# Nanobody design review: a TIGR02444 family protein from Hahella

Target sequence: MSDKWLTYVNENLFFAKLQLQWKDTSSTVAEKQCASRAALRFLQQAYVGFLNELAEQRRIKVKVETLADLEGQLEVESPEVISMKLAAAQSDSWLAQLLKQFGEISRPRKNETPQNENIIAATSAPYAMELAVMLESMQAFINEMREHSFEW

Starting nanobody, numbered sequentially along the chain: QVQLVESGGGLVQAGGSLRLSCAASRRGSVIYPMAWFRQAPGKEREFVAKIYWRSGSTTYGDSVKGRFTISRDKGKNTVYLQMDSLKPEDTAVYYCAAKAISISYRTATITEYWGQGTQVTVSS

Computed backbone of the complex, before any changes:
Amino acid sequence: MSDKWLTYVNENLFFAKLQLQWKDTSSTVAEKQCASRAALRFLQQAYVGFLNELAEQRRIKVKVETLADLEGQLEVESPEVISMKLAAAQSDSWLAQLLKQFGEISRPRKNETPQNENIIAATSAPYAMELAVMLESMQAFINEMREHSFEW
Amino acid sequence: QVQLVESGGGLVQAGGSLRLSCAASRRGSVIYPMAWFRQAPGKEREFVAKIYWRSGSTTYGDSVKGRFTISRDKGKNTVYLQMDSLKPEDTAVYYCAAKAISISYRTATITEYWGQGTQVTVSS
């Protein structure tokens, strides 16, 4: 069985790490933003790669792009898919944050906020996970899913 | 966390039937399969049957195929093992087991849970 998706995932996680190192050492806002966006794209690619790593383990022949795509290909529950669905439902998780932040950089940026006269009662400022924490959490999640036998 | 409580064990004559129950209680965990295992004195623990919670898909050990049926009641968080055509070699402590997923903000944890067991004795 090929390890191509496993290698692809690990490579993209490493590239994300390199981008975050560049962010830390760069001197301009533009360079820091560029490194952050690149890191986030590499994390997104690692996530999709991991979905395909899981599909390959179950001998699914089609490439998947989303968690729903992977779930739709399965005959029985997968602990990895269950875990990712639970994570996606929690707004402060690494997966929910990845999907949210990647979505934000995939569209034109909003203009500066017009909040001076806004009476909408927000309960709190939106949570935003730092990319270094996201990388660490994603790595830990993938390592956990790879190391356990789930069969009885 | 998950707790599993087996019931329904007992003494039965060969050819008879018993129905085991395993009630699950859980806090913050998602159960995805449940299973029955058994262990006779001096023998290794043997897989009996498994059921995937959502799909209802089942798998049986070779020694019990056609005689035992695993099922679940989602509303009661309970798994059943219907044991028919019982033989003396079915005598064992029967254990309920589950695998459950817990999510924290950083990671997922998959944990294996076991009940205390219930004795089934099949007399000849």

All structures and outcomes here are computed predictions, with no binding measurements behind them.

## Round 1: I101→L and T107→I

The CDR3 changes I101→L and T107→I together score far below the starting design. Nanobody I101 lies against target P79, I82, S83 and L86, a mostly nonpolar helical patch, while T107 only grazes target A140 and F141. The variant has no reliable placement on the target. Leucine's different branching may fit the patch poorly, but the changes cannot be judged separately. The starting sequence remains the working design.

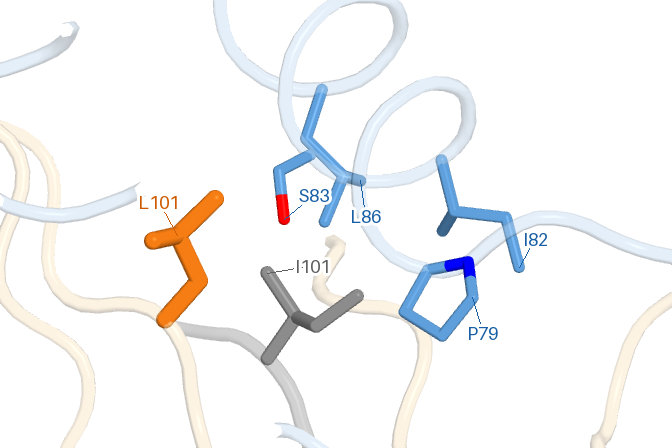
I101→L beside target P79, I82, S83 and L86, with the old side chain gray, the new one orange and the target residues blue. The close-ups each come from a single predicted structure, whose polar contacts are dashed; only those that persist from model to model count as bonds in the text.

## Round 2: Y32→F and R106→E

Pairing Y32→F in CDR1 with R106→E in CDR3 is strongly disfavored by the calculation, and neither is kept. Nanobody Y32 rests on target P79 and I82, and R106 forms a salt bridge with target E136. The new contacts are uncertain. Phenylalanine preserves the ring, whereas glutamate brings a negative charge toward another, so the charge reversal is the likelier cause.

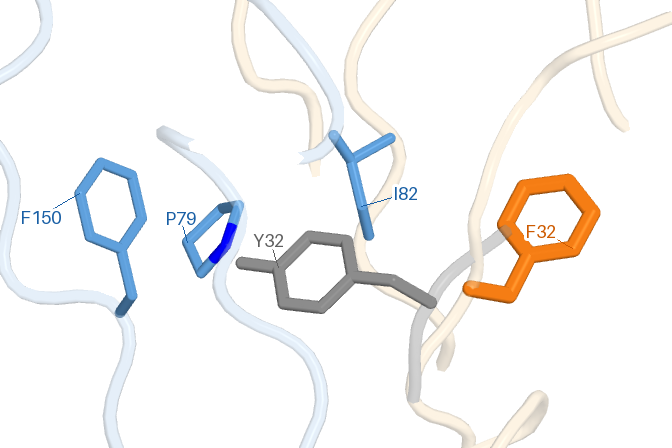
Y32→F, overlaid on the earlier design's pose, with target P79, I82 and F150.

## Round 3: A97→I and K99→Y

With A97→I and K99→Y in CDR3, the nanobody greatly underperforms the working design in silico, and both changes are dropped. The original residues each touch W152, the target's last residue, and K99 also hydrogen-bonds to the backbone of target S149 and F150. No dependable complex emerges. Losing the lysine's flexible hydrogen-bond donor could explain this, though its effect is not isolated.

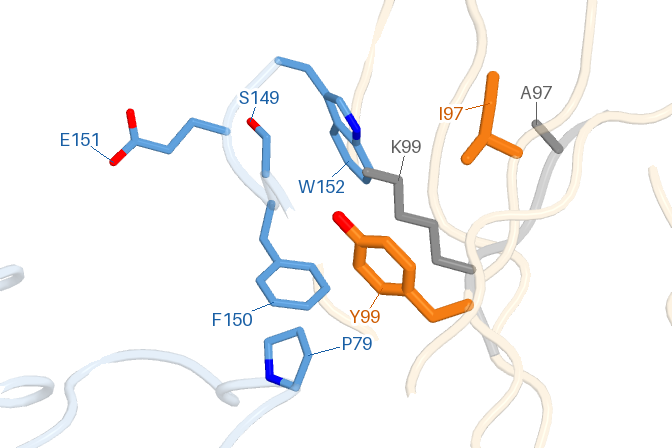
K99→Y and A97→I with target P79, S149, F150, E151 and W152.

## Round 4: S55→I and S104→L

S55→I in CDR2 and S104→L in CDR3 are predicted to diminish binding sharply and are set aside. Nanobody S55 hydrogen-bonds to target E77 through both backbone and side chain, while S104 only brushes target Q90. Isoleucine has no hydroxyl to offer the carboxylate, a plausible cost, but the variant's position is too uncertain to confirm it.

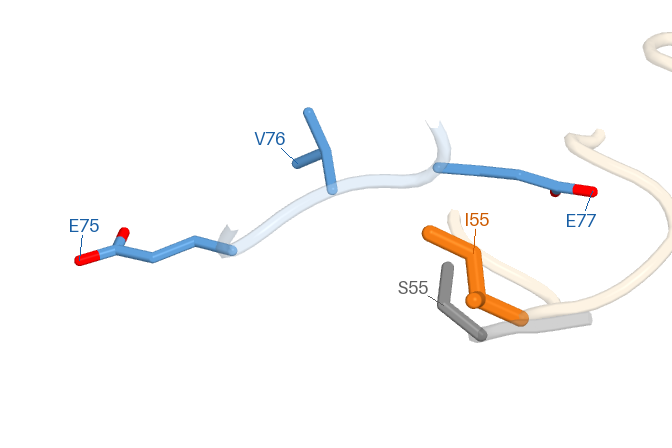
S55→I next to target E75, V76 and E77.

## Round 5: P33→I and A97→F

Combining P33→I in CDR1 with A97→F in CDR3 scores about level with the working design, which stays unchanged. Nanobody I33 makes less contact with target W152 than proline does, while F97 maintains alanine's contact with it and framework F47 joins in. Nanobody I110 shifts from target F150 to P79, V30 leaves target I82, and K99 loses its bond to target F150. The gains and losses may cancel.

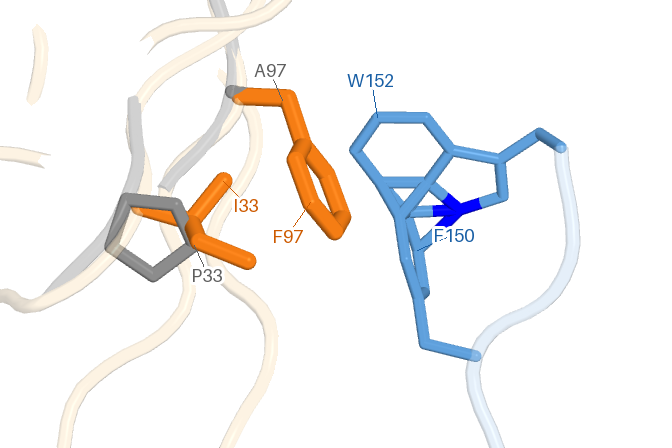
A97→F and P33→I with target F150 and W152.

## Round 6: T107→D

The single CDR3 change T107→D is computed to be highly unfavorable and is discarded. Threonine only skims target A140 and F141, yet with aspartate the nanobody cannot be placed with confidence. A charge beside these nonpolar residues may pay for shedding water without gaining a partner. Even a lightly contacting position can restrict the choice of side chain.

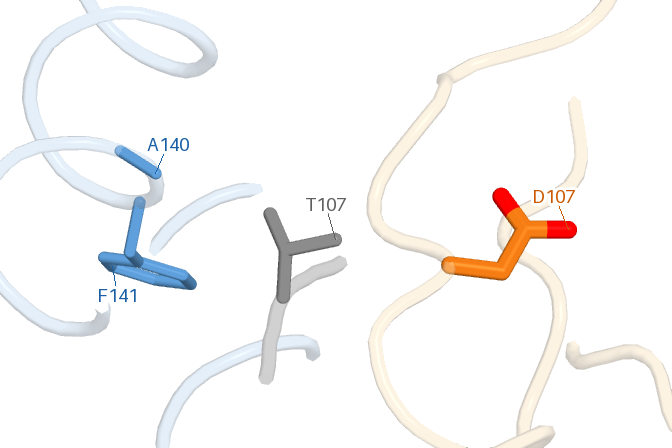
T107→D, overlaid on the earlier design's pose, with target A140 and F141.

## Round 7: I101→Y

On its own, I101→Y in CDR3 scores far below the working design, so isoleucine stays. Its contacts with target P79, I82, S83 and L86 give way to an unresolved binding mode. A long, rigid ring with a polar tip probably does not fit this site against the helix.

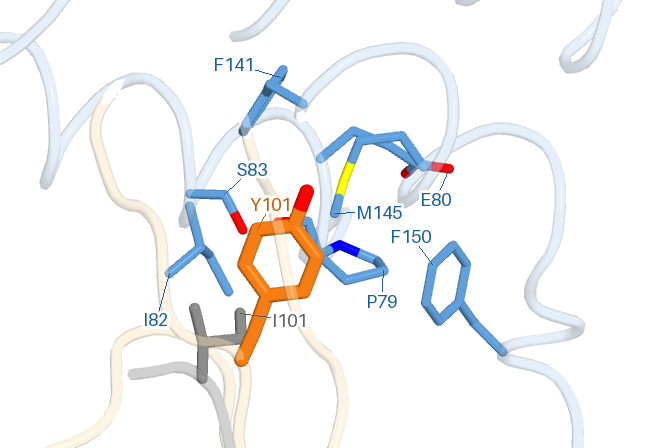
I101→Y, overlaid on the earlier design's pose, with target residues including P79, I82, S83, F141 and M145.

## Round 8: Y52→D and R106→Y

Y52→D in CDR2, made with R106→Y in CDR3, is heavily disfavored by the calculation and is not retained. Nanobody Y52 covers target V76 and E77, so aspartate would remove that surface and put an acid near an acid. Tyrosine at 106 also cannot form arginine's salt bridge with target E136. Either could matter, and there is no trustworthy pose to distinguish them.

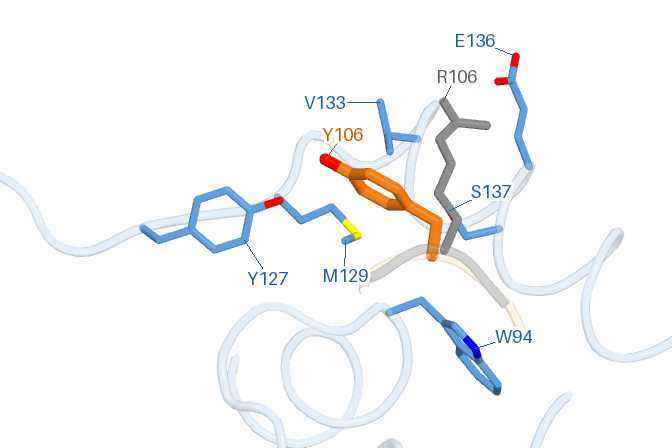
R106→Y with target W94, Y127, M129, V133, E136 and S137.

## Round 9: S55→N and A108→L

The variant carrying S55→N in CDR2 and A108→L in CDR3 underperforms by a wide margin in silico and is dropped. In the working design, S55 bonds to target E77 and A108 sits against target F141. Asparagine may miss serine's hydrogen-bond geometry, or leucine's shape may suit its site poorly. Without a settled pose, the cause stays open.

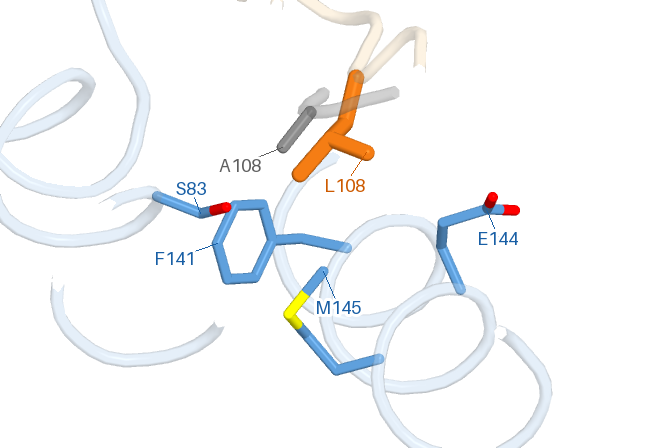
A108→L among target S83, F141, E144 and M145.

## Round 10: I101→L and T107→L

Changing both I101→L and T107→L in CDR3 is predicted to diminish binding greatly, leaving the working design as it is. Nanobody I101 meets the target helix from P79 to L86, and T107 lies at the edge of target A140 and F141. Neither leucine can be located reliably. The shared result with round 1 casts suspicion on L101, although both variants also enlarge residue 107.

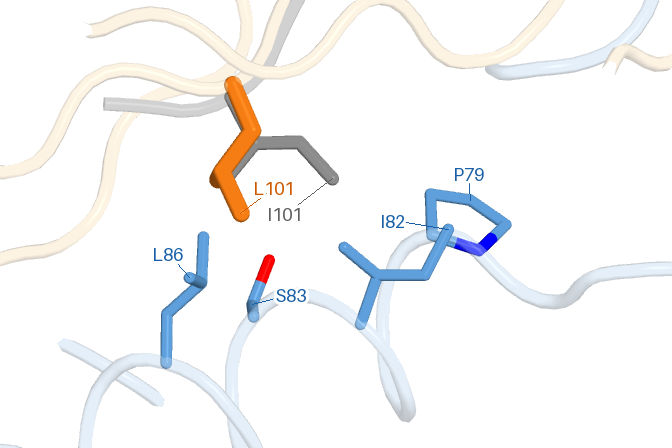
I101→L with target P79, I82, S83 and L86.

## Round 11: Y52→V and Y105→S

Y52→V in CDR2 plus Y105→S in CDR3 is computed to be very unfavorable, and both tyrosines are kept. Nanobody Y52 lies over target V76 and E77, and Y105 against target D92. The smaller replacements probably give up useful contact surface, though the prediction yields no clear arrangement for them.

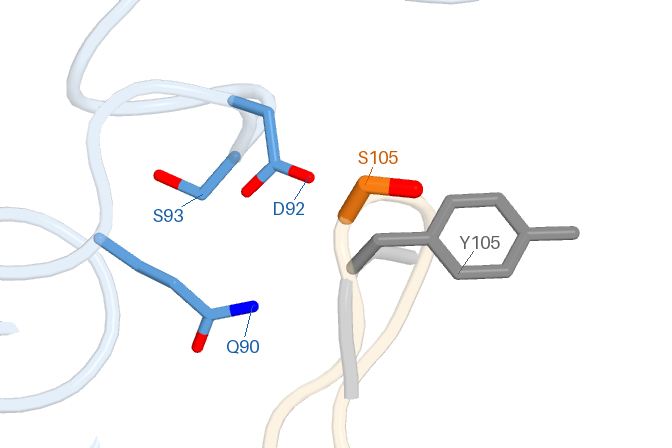
Y105→S near target Q90, D92 and S93.

## Round 12: P33→L and A108→G

With P33→L in CDR1 and A108→G in CDR3, the variant outperforms the working design in silico and replaces it. Nanobody L33 keeps proline's contact with target W152. G108 gives up alanine's packing against target F141 and only grazes S83, E144 and M145.

Hydrogen bonds appear from nanobody Y32 to the target F150 backbone, from K50 to the target W152 backbone, and from Y52 to target E151. Meanwhile, K99 loses its bond to target F150, and R106 its salt bridge with target E136. The loops may be settling more closely around the target's tail, but neither change can take sole credit.

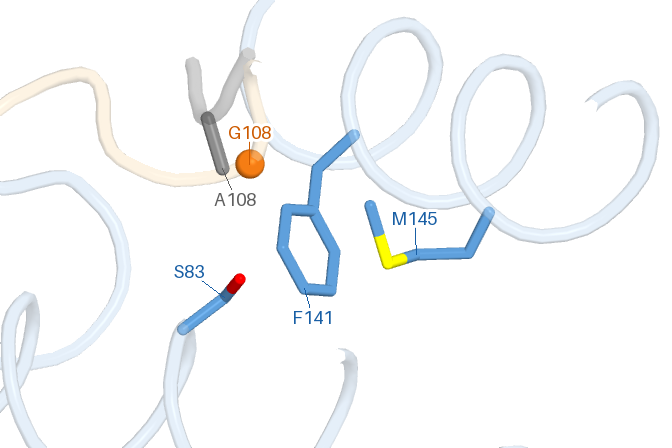
A108→G with target S83, F141 and M145.

## Round 13: I101→V and T107→V

The CDR3 pair I101→V and T107→V is favored by the calculation and carried forward. Nanobody V101 holds the same target residues that I101 does at this stage: P79, I82 and S83. V107 lightly touches target A140 as well as F141, which threonine already brushes. The bonds from nanobody Y32 to target F150 and from Y52 to target E151 disappear, so the contacts do not explain the gain. Valine preserves the β-branching of both original residues, which may help maintain the loop's shape.

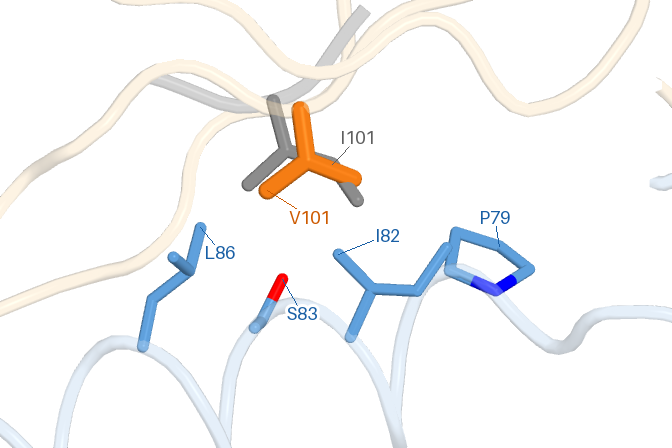
I101→V beside target P79, I82, S83 and L86.

## Round 14: Y52→L and K99→R

Introducing Y52→L in CDR2 and K99→R in CDR3 scores far below the working design, and neither is adopted. Leucine scarcely reaches target V76 and E77, which tyrosine covers. Arginine retains lysine's bond to the target S149 backbone and its contact with W152. Nanobody K50 loses its bond to target W152 and Y105 leaves target Q90, while F47 gains contact with target W152 and V101 with target L86. Losing the ring at 52 fits rounds 8 and 11 as an explanation, although it is never tested alone.

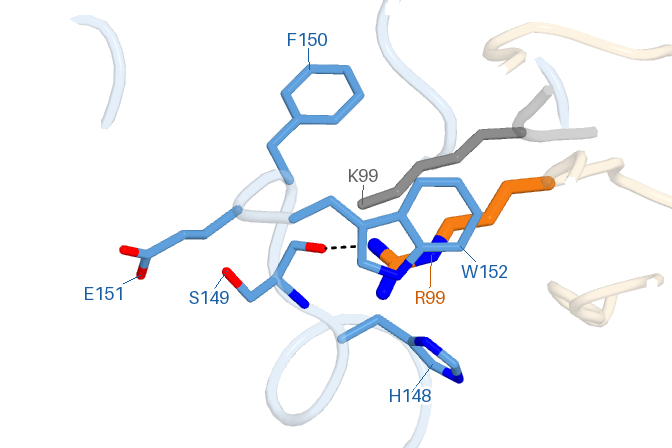
K99→R along target H148, S149, F150, E151 and W152.

## Round 15: Y32→F

Tested alone, Y32→F in CDR1 is computed to be roughly neutral, and the working design keeps tyrosine. Either ring rests on target P79 and I82, so the hydroxyl appears dispensable here. This points toward R106→E as the problem in round 2, although the surrounding sequence now differs.

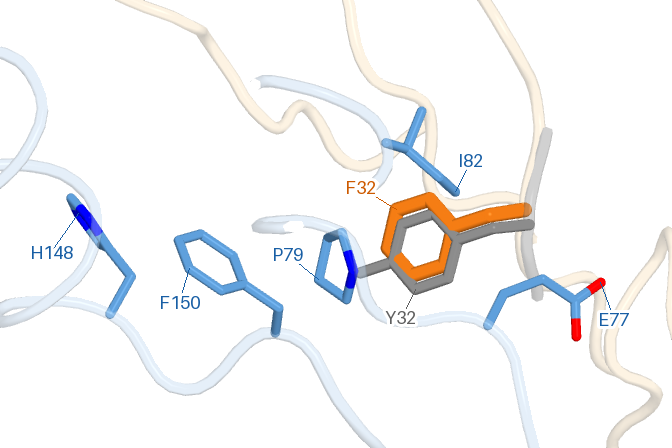
Y32→F with target E77, P79, I82, H148 and F150.

## Round 16: L33→S and S55→F

L33→S in CDR1 together with S55→F in CDR2 is strongly disfavored by the calculation and is discarded. Serine at 33 loses most of leucine's contact with target W152. Nanobody F55 spreads over target L74, E75, V76 and E77 and keeps the backbone hydrogen bond to E77, but loses the side-chain one. The added surface apparently cannot offset one or both losses.

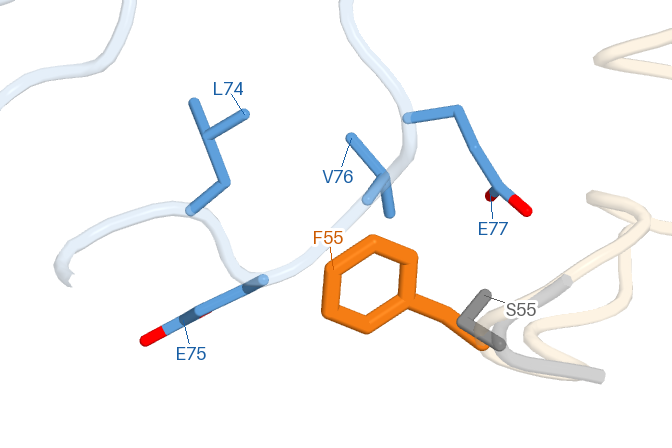
S55→F beside target L74, E75, V76 and E77.

## Round 17: G108→Y

G108→Y in CDR3 is predicted to boost binding and enters the working design. Glycine only skims target S83, F141, E144 and M145, whereas tyrosine lies against S83, L86, A87 and F141. The ring probably fills a largely nonpolar space between helical segments. Nanobody R106 also gains a salt bridge with target D92 and T109 meets target E144, while Y105 leaves target Q90. The gain belongs to this single change, though some may come through the shifted neighbors.

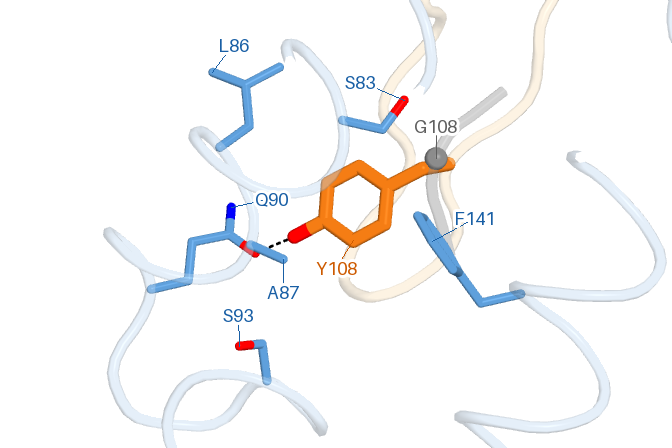
G108→Y among target S83, L86, A87, Q90, S93 and F141.

## The resulting design

The best design overall comes from round 17 and scores far above the start, with a confidently predicted interface. It carries P33→L, I101→V, T107→V and A108→Y, the last by way of glycine.

Final sequence: QVQLVESGGGLVQAGGSLRLSCAASRRGSVIYLMAWFRQAPGKEREFVAKIYWRSGSTTYGDSVKGRFTISRDKGKNTVYLQMDSLKPEDTAVYYCAAKAVSISYRVYTITEYWGQGTQVTVSS

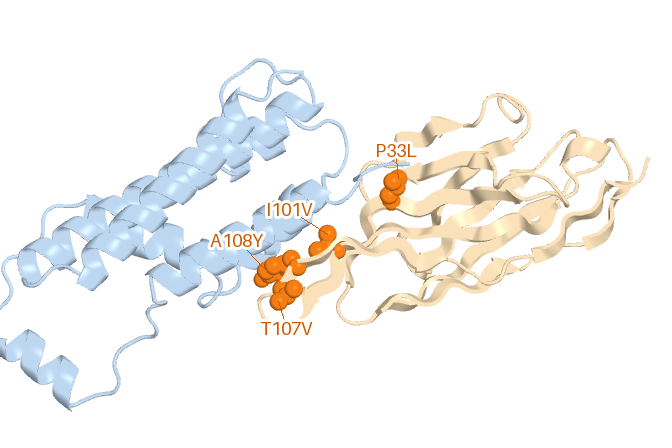
The final complex, with the target pale blue, the nanobody pale orange and side chains that differ from the start as orange spheres.

## What this target wants from a binder

The predictions favor enclosing target W152. Nanobody L33, A35, F37 and A97 provide nonpolar surface, K50 and E112 hydrogen-bond to it, and K99 lies alongside while bonding to the target S149 backbone.

On the target's helical face, they favor a compact, β-branched side chain at nanobody position 101 and tyrosine at 108, where it spans target L86 and F141. Position 32 accepts tyrosine or phenylalanine, and 107 accepts valine. Around target E77, the preferred combination is the nanobody's Y52 ring and small S55 hydroxyl, with the untested R54 reaching target E71. Nanobody R106 pairs with target E136 at the start and D92 at the end, which suggests keeping its positive charge.

The clearest changes to avoid are I101→Y and T107→D, each strongly disfavored alone. Leucine at 101, serine at 33 and every replacement tried for nanobody Y52, S55, K99 or R106 also fare poorly in the predictions, but only in paired changes, so their individual costs remain uncertain.